Designing a minibinder for a Streptomyces anti-sigma factor antagonist

This site on a Streptomyces anti-sigma factor antagonist mixes greasy leucines and cysteines with charged arginines and small polar groups, spread over helices and loops. The problem for a 68-residue helical binder is to cover the nonpolar surface while accommodating the polar groups beside it. All structures and outcomes here are computed predictions, and none is a laboratory measurement.

Target sequence: MGPPNLVPPANRYARTYRIDAFTVVELRGELDIDTARFVAPHLDLVSGGPPPLRVVVDLCPLEFVDCYGLSLLCRARRRVQVRGGELRTVCDRPSTLRLLRLTGLAEAFHPVPNLARAMGG

Starting binder: MKLEDMTPAGKRVTLLAEMNEHQRGLLYNAGLLEDPGLSEEKRREAEQQIAVHRANFVKYAAQKAAVD

Modelled complex:
Amino acid sequence: MGPPNLVPPANRYARTYRIDAFTVVELRGELDIDTARFVAPHLDLVSGGPPPLRVVVDLCPLEFVDCYGLSLLCRARRRVQVRGGELRTVCDRPSTLRLLRLTGLAEAFHPVPNLARAMGG
Amino acid sequence: MKLEDMTPAGKRVTLLAEMNEHQRGLLYNAGLLEDPGLSEEKRREAEQQIAVHRANFVKYAAQKAAVD
Repeated sequence: MGPPNLVPPANRYARTYRIDAFTVVELRGELDIDTARFVAPHLDLVSGGPPPLRVVVDLCPLEFVDCYGLSLLCRARRRVQVRGGELRTVCDRPSTLRLLRLTGLAEAFHPVPNLARAMGG
Repeated sequence: MKLEDMTPAGKRVTLLAEMNEHQRGLLYNAGLLEDPGLSEEKRREAEQQIAVHRANFVKYAAQKAAVD
């Protein structure tokens, strides 16, 4: 049985791929109201899959995120959670980590520094 | 108008605006705390504002995620 859904085409801001039981959404460049149309299909796909949902959002290549972008990440997290899944976050960029801590979202996203940590124990 | 009386689109716009307002408050007050000359009273006030803005940001982010 192959994957149940089509993966949106990769673009300069987002790509989605699978590793083991995880679906990884890698974000790059900017995530804001102007780029959201390129990213939202990738985040919507991972939130709609069949259980068990195991999603990793890799923020390491992301250089900038504004309030709208943070809202999209919260939307993705909520949608995965209400379907009984888990959304894990990878981030090692100090500016993004500072924003997540300042806004209180680090308590929801619990970012880890690399994919190996997000997918392992 | 109460949030609960709005259309979903109206809720999303309003909640994003609230998140933006509180994020601006967070950045402003965090910036004040970088000044070593800030008085103890003003430091306490800034820390208090950060706590309030953070709580509201998280609240409105969760509410927006539920509408999205």

Each candidate makes one change to the binder and is compared with the best design so far, initially the starting one.

1. Does R54I reduce the binder's hold on the target? Yes, the predicted hold is greatly reduced. Arg54, in the binder's second helix, hydrogen-bonds to the backbone of target Leu102 and rests against Thr103 and Gly104. With isoleucine, no reliable bound arrangement emerges. A short nonpolar side chain cannot make that bond, which probably contributes to the loss.

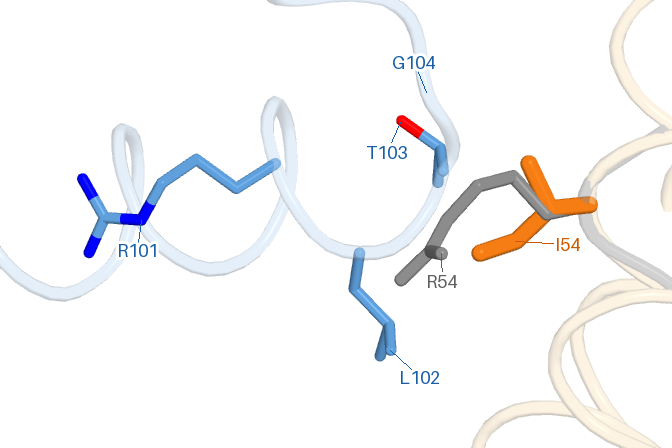
R54I laid onto the earlier pose near target Arg101, Leu102, Thr103 and Gly104, with the old side chain gray, the new one orange and the target's residues blue. Here and below, any dashes link polar atoms that lie close in one sampled model; a bond that most other predictions lack is treated as absent in the text.

2. How does binding shift, if at all, with P36E? Predicted binding stays about level. This position lies in a binder loop, and neither proline nor glutamate makes steady contact with the target.

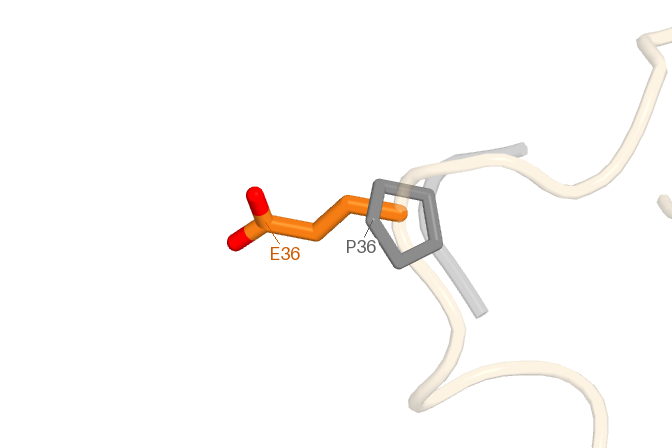
P36E, with no target residue close enough to be drawn.

3. What does V58S do to the strength of the complex? It weakens the modelled complex. Val58, in the binder's second helix, lies against target Gly104, whereas serine hydrogen-bonds to the backbone of target Thr103. Glycine leaves room for a neighbor to approach closely, and the new bond apparently does not repay the loss of that nonpolar fit.

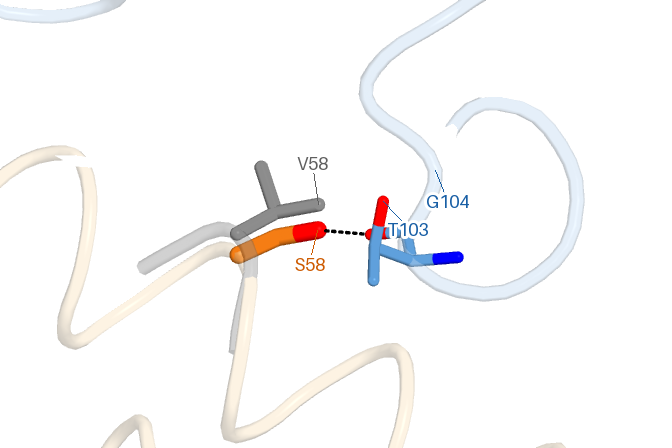
V58S beside target Thr103 and Gly104.

4. After F57D, does binding go down? Yes, predicted binding falls sharply. Phe57, in the binder's second helix, presses on target Thr103 and Leu105, and the aspartate variant cannot be placed with confidence. The likely cost is twofold: a large nonpolar surface disappears, and a charge that prefers water arrives beside a leucine.

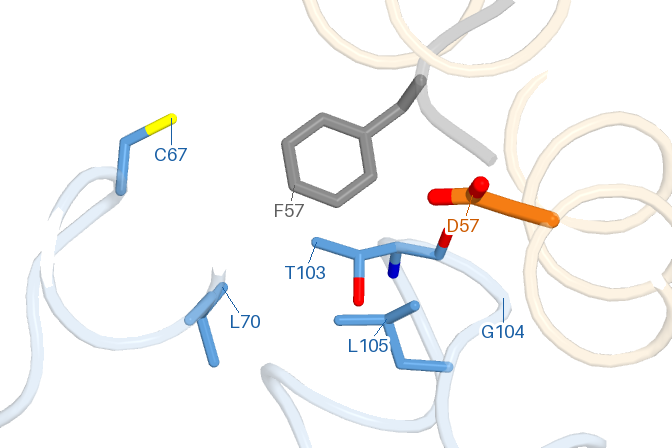
F57D laid onto the earlier pose near target Cys67, Leu70, Thr103, Gly104 and Leu105.

5. Does A30S loosen the binder's grip? Yes, the predicted grip is looser. In the binder's first helix, serine touches target Leu102 just as alanine does, but the salt bridge from binder Glu34 to target Arg98 disappears. A hydroxyl may suit the leucine less well than a plain methyl group, and the lost bridge may add to the cost.

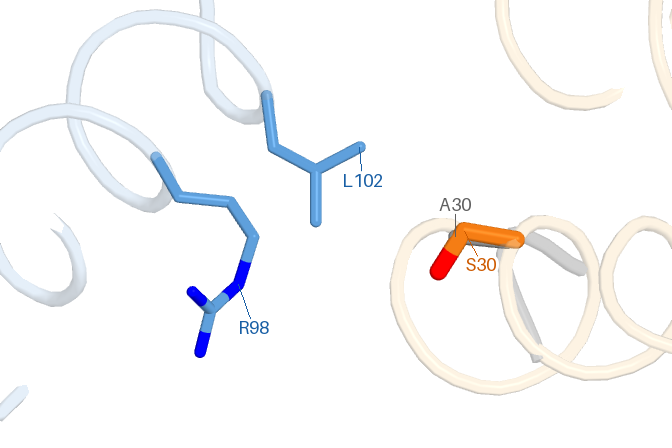
A30S near target Arg98 and Leu102.

6. Which way, if any, does A30M move binding? Far downward, in the prediction. Binder Ala30 fits against target Leu102, but methionine yields no dependable pose. Methionine is also nonpolar, so crowding is the likely problem. Taken with serine, this suggests a spot for something both small and nonpolar.

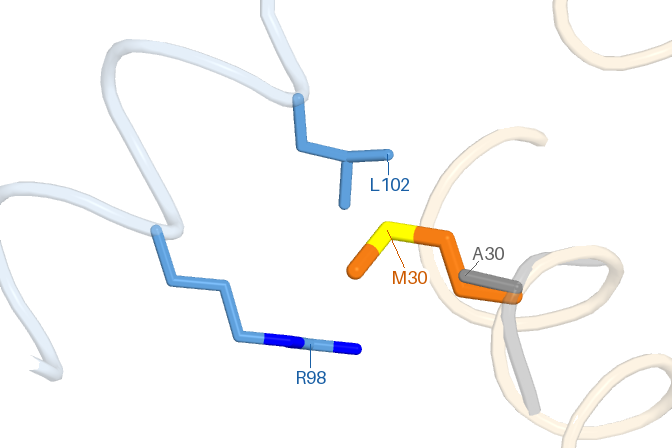
A30M laid onto the earlier pose near target Arg98 and Leu102.

7. What does V13A do to the complex? Nothing notable to its computed strength. Neither side chain at this position in the binder's first helix stays in touch with the target, so trimming it removes no lasting contact.

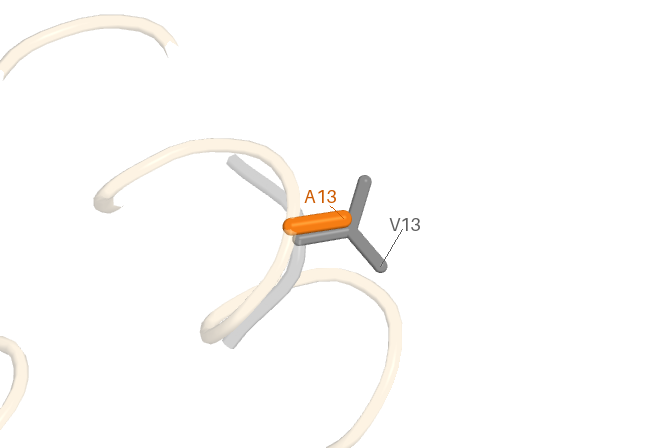
V13A, with no target residue within drawing range.

8. Does binding drop after L16V? Yes, it is predicted to drop steeply. Leu16, in the binder's first helix, leans on target Cys67 and Tyr68, while the valine variant has no trustworthy placement. Valine is shorter and branches next to the backbone, so it may reach poorly or sit less comfortably in the helix.

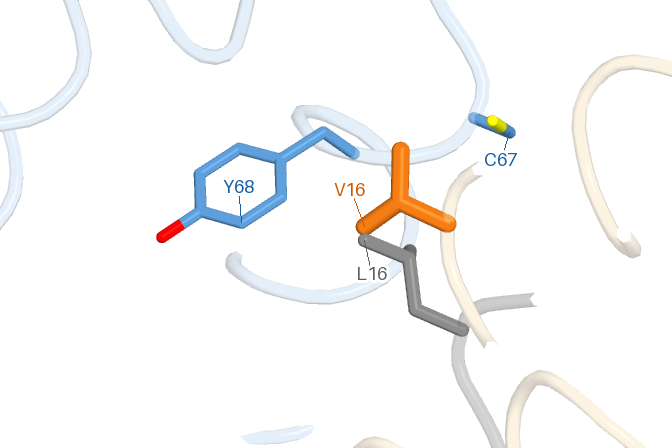
L16V beside target Cys67 and Tyr68.

9. Does N20R reduce the hold on the target? No, the predicted hold becomes firmer. Both asparagine and arginine touch target Cys67 from the binder's first helix. The new contact appears elsewhere, as binder Arg54 adds a hydrogen bond to the backbone of target Arg101. The longer side chain may help seat the binder, though its own contacts do not explain the gain. N20R is carried forward.

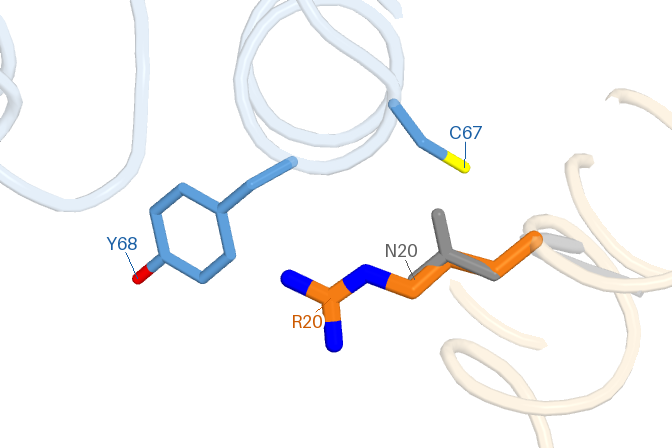
N20R beside target Cys67 and Tyr68.

10. How does binding respond to K59E? It is predicted to remain much the same. The change reverses a charge in the binder's second helix, but neither residue engages the target steadily.

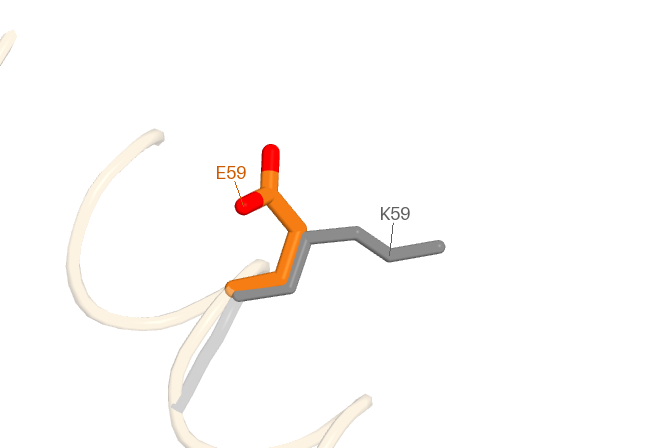
K59E, with no target residue near enough to show.

11. What effect does T14Y have on the strength of the complex? Nothing notable is predicted. Like threonine, tyrosine finds no lasting target partner from this position in the binder's first helix, so its ring adds no steady interface.

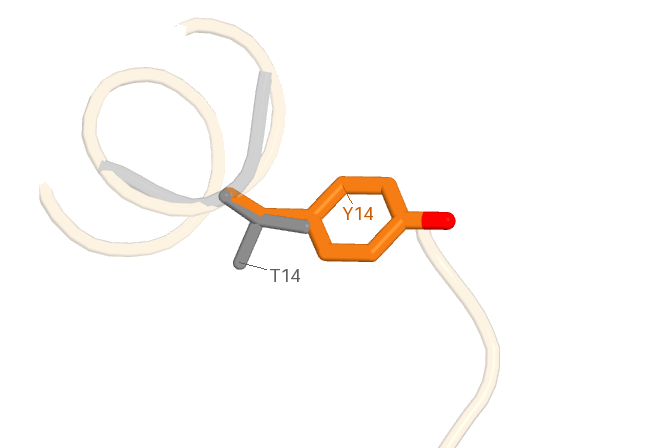
T14Y, with no target residue close enough to appear.

12. After Q23F, does binding go down? No, predicted binding goes up instead. Gln23, in the binder's first helix, only grazes target Cys67 and Leu99. Phenylalanine nestles among target Asp66, Cys67, Leu70, Leu99 and Thr103. Filling this largely nonpolar space seems to outweigh the packing lost between binder Leu16 and target Cys67, and between binder Lys64 and target Ser71. Q23F joins N20R in the best design so far.

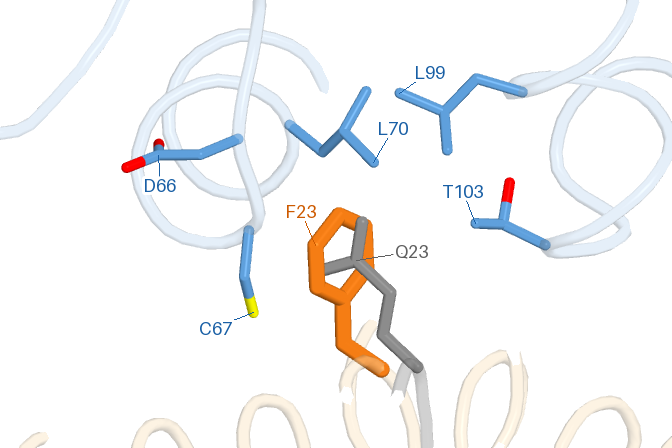
Q23F among target Asp66, Cys67, Leu70, Leu99 and Thr103.

13. Does D68L weaken the binder's hold? No, the modelled hold is essentially unaffected. Asp68, the binder's last residue, rests on target Arg75, while leucine makes no steady contact. A chain end is often mobile, which may be why this contact counts for little.

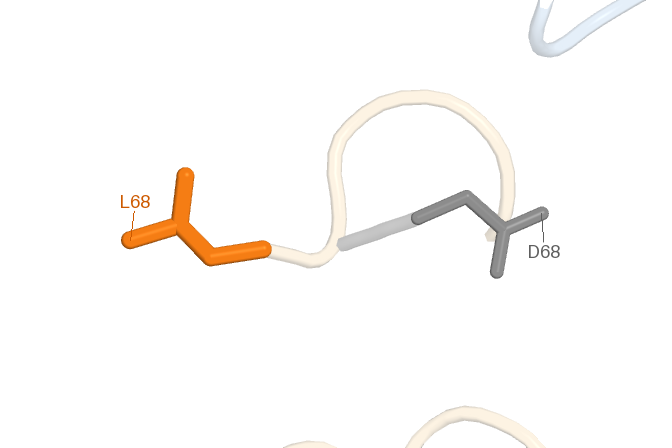
D68L, with the old binder laid onto the new pose and no target residue close enough to be drawn.

14. Is there any shift in binding with K64Q? None of note is predicted. Lys64, late in the binder's second helix, hydrogen-bonds to target Ser71, whereas Gln64 bonds through its backbone to target Arg75. That arginine also gains packing from binder Ala65 and a backbone hydrogen bond from binder Val67, but it loses binder Asp68 and sits near the like charge of binder Arg12. These exchanges seem to balance.

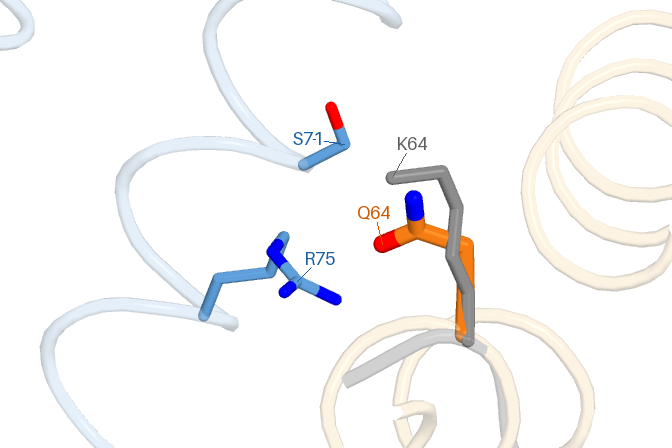
K64Q near target Ser71 and Arg75.

15. What does R20Q do to the strength of the complex? Its predicted strength hardly changes. Glutamine touches target Cys67 as the binder's arginine does. With binder Phe23 present, a positive charge therefore seems unnecessary here. Both side chains are longer than the original asparagine, so reach may be what matters.

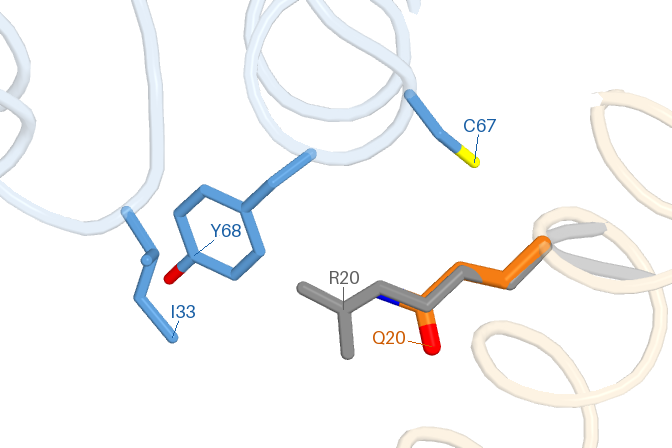
R20Q near target Ile33, Cys67 and Tyr68.

16. Does binding fall after D68N? No, it stays level in the prediction. Asparagine keeps roughly the shape of the binder's terminal aspartate, but lacks its side-chain charge and loses the contact with target Arg75. As with leucine, that contact appears dispensable.

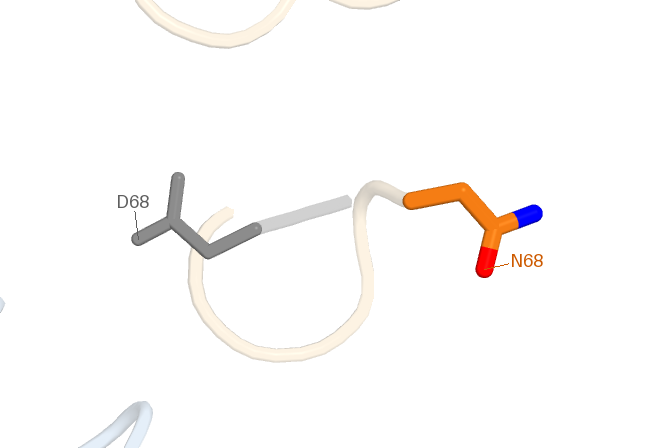
D68N, with the old binder laid onto the new pose and no target residue within drawing range.

17. Does L16W lessen the hold on the target? No, the computed hold is about the same. Binder Leu16 now touches only target Tyr68. Tryptophan reaches both Tyr68 and Cys67, but binder Arg20 loses its contact with that cysteine, so the larger ring seems merely to take over a neighbor's job.

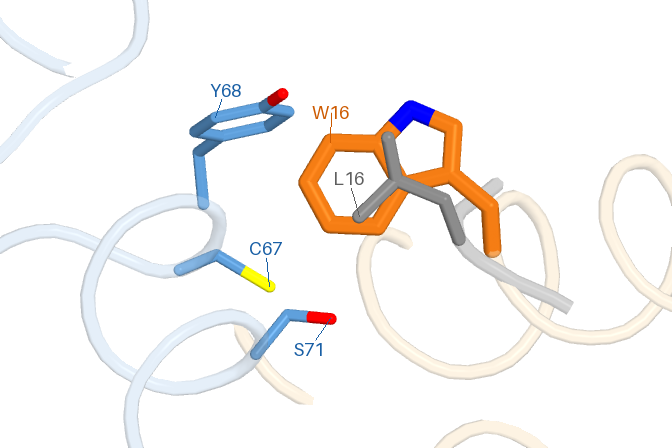
L16W beside target Cys67, Tyr68 and Ser71.

18. How does L16Q shift binding, if at all? No appreciable shift is predicted. Glutamine trades the binder's contact with target Tyr68 for a hydrogen bond to target Ser71. Leucine, tryptophan and glutamine all reach farther than valine and lack its early branch, so shape may matter more than polarity. Valine was tried before N20R+Q23F, however, and those changes may have made the position more forgiving.

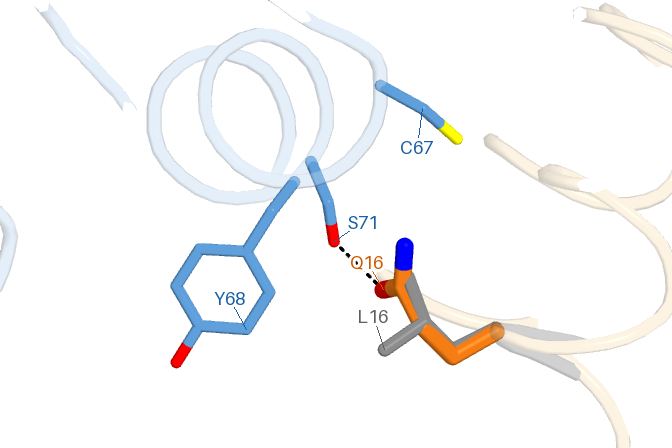
L16Q beside target Cys67, Tyr68 and Ser71.

19. What does R54D do to the complex? It weakens the predicted complex. Binder Arg54 hydrogen-bonds to the backbones of target Arg101 and Leu102 and lies against Thr103 and Gly104. With aspartate, the binder adopts a different pose that puts the new negative charge near target Asp66. Neither aspartate nor isoleucine has arginine's reach or side-chain hydrogen-bond donors, which plausibly explains both losses.

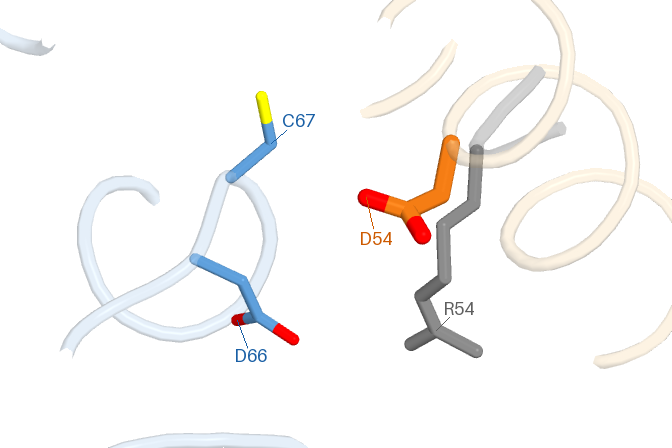
R54D near target Asp66 and Cys67, with the old binder laid onto the new pose.

The best design overall is N20R+Q23F. Its interface is modelled with confidence, and it is predicted to bind far better than the starting binder.

Final binder: MKLEDMTPAGKRVTLLAEMREHFRGLLYNAGLLEDPGLSEEKRREAEQQIAVHRANFVKYAAQKAAVD

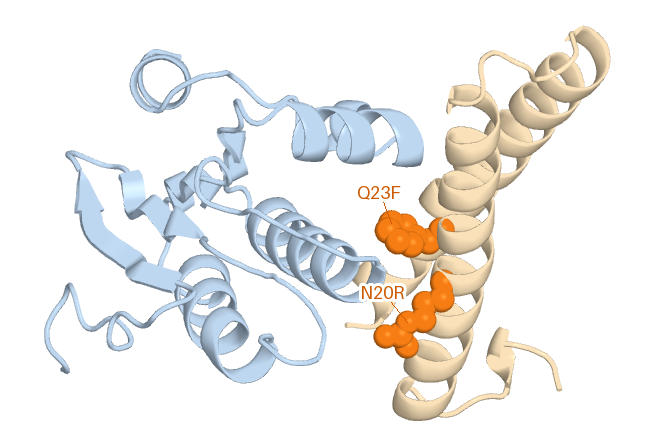
The whole final complex, with the target pale blue, the binder pale orange and the side chains that differ from the start as orange spheres.

For this target, the predictions favor a nonpolar center with a polar anchor beside it. Binder Phe23 and Phe57 supply large rings that together cover target Cys67, Leu70, Leu99, Thr103 and Leu105. Binder Arg54 supplies a long hydrogen-bond donor for the backbone of target Arg101 and Leu102. Around these, the binder does best with a small nonpolar alanine at 30 against target Leu102, valine at 58 against target Gly104, and arginine or glutamine at 20 against target Cys67. Binder position 16 accepts leucine, tryptophan or glutamine.

The predictions argue against isoleucine or aspartate at binder position 54, aspartate at 57, serine at 58, serine or methionine at 30 and, at least in the starting design, valine at 16. The changes tried at binder positions 13, 14, 36 and 59, which lack steady target contacts, and at 64 and 68 on the rim make little predicted difference.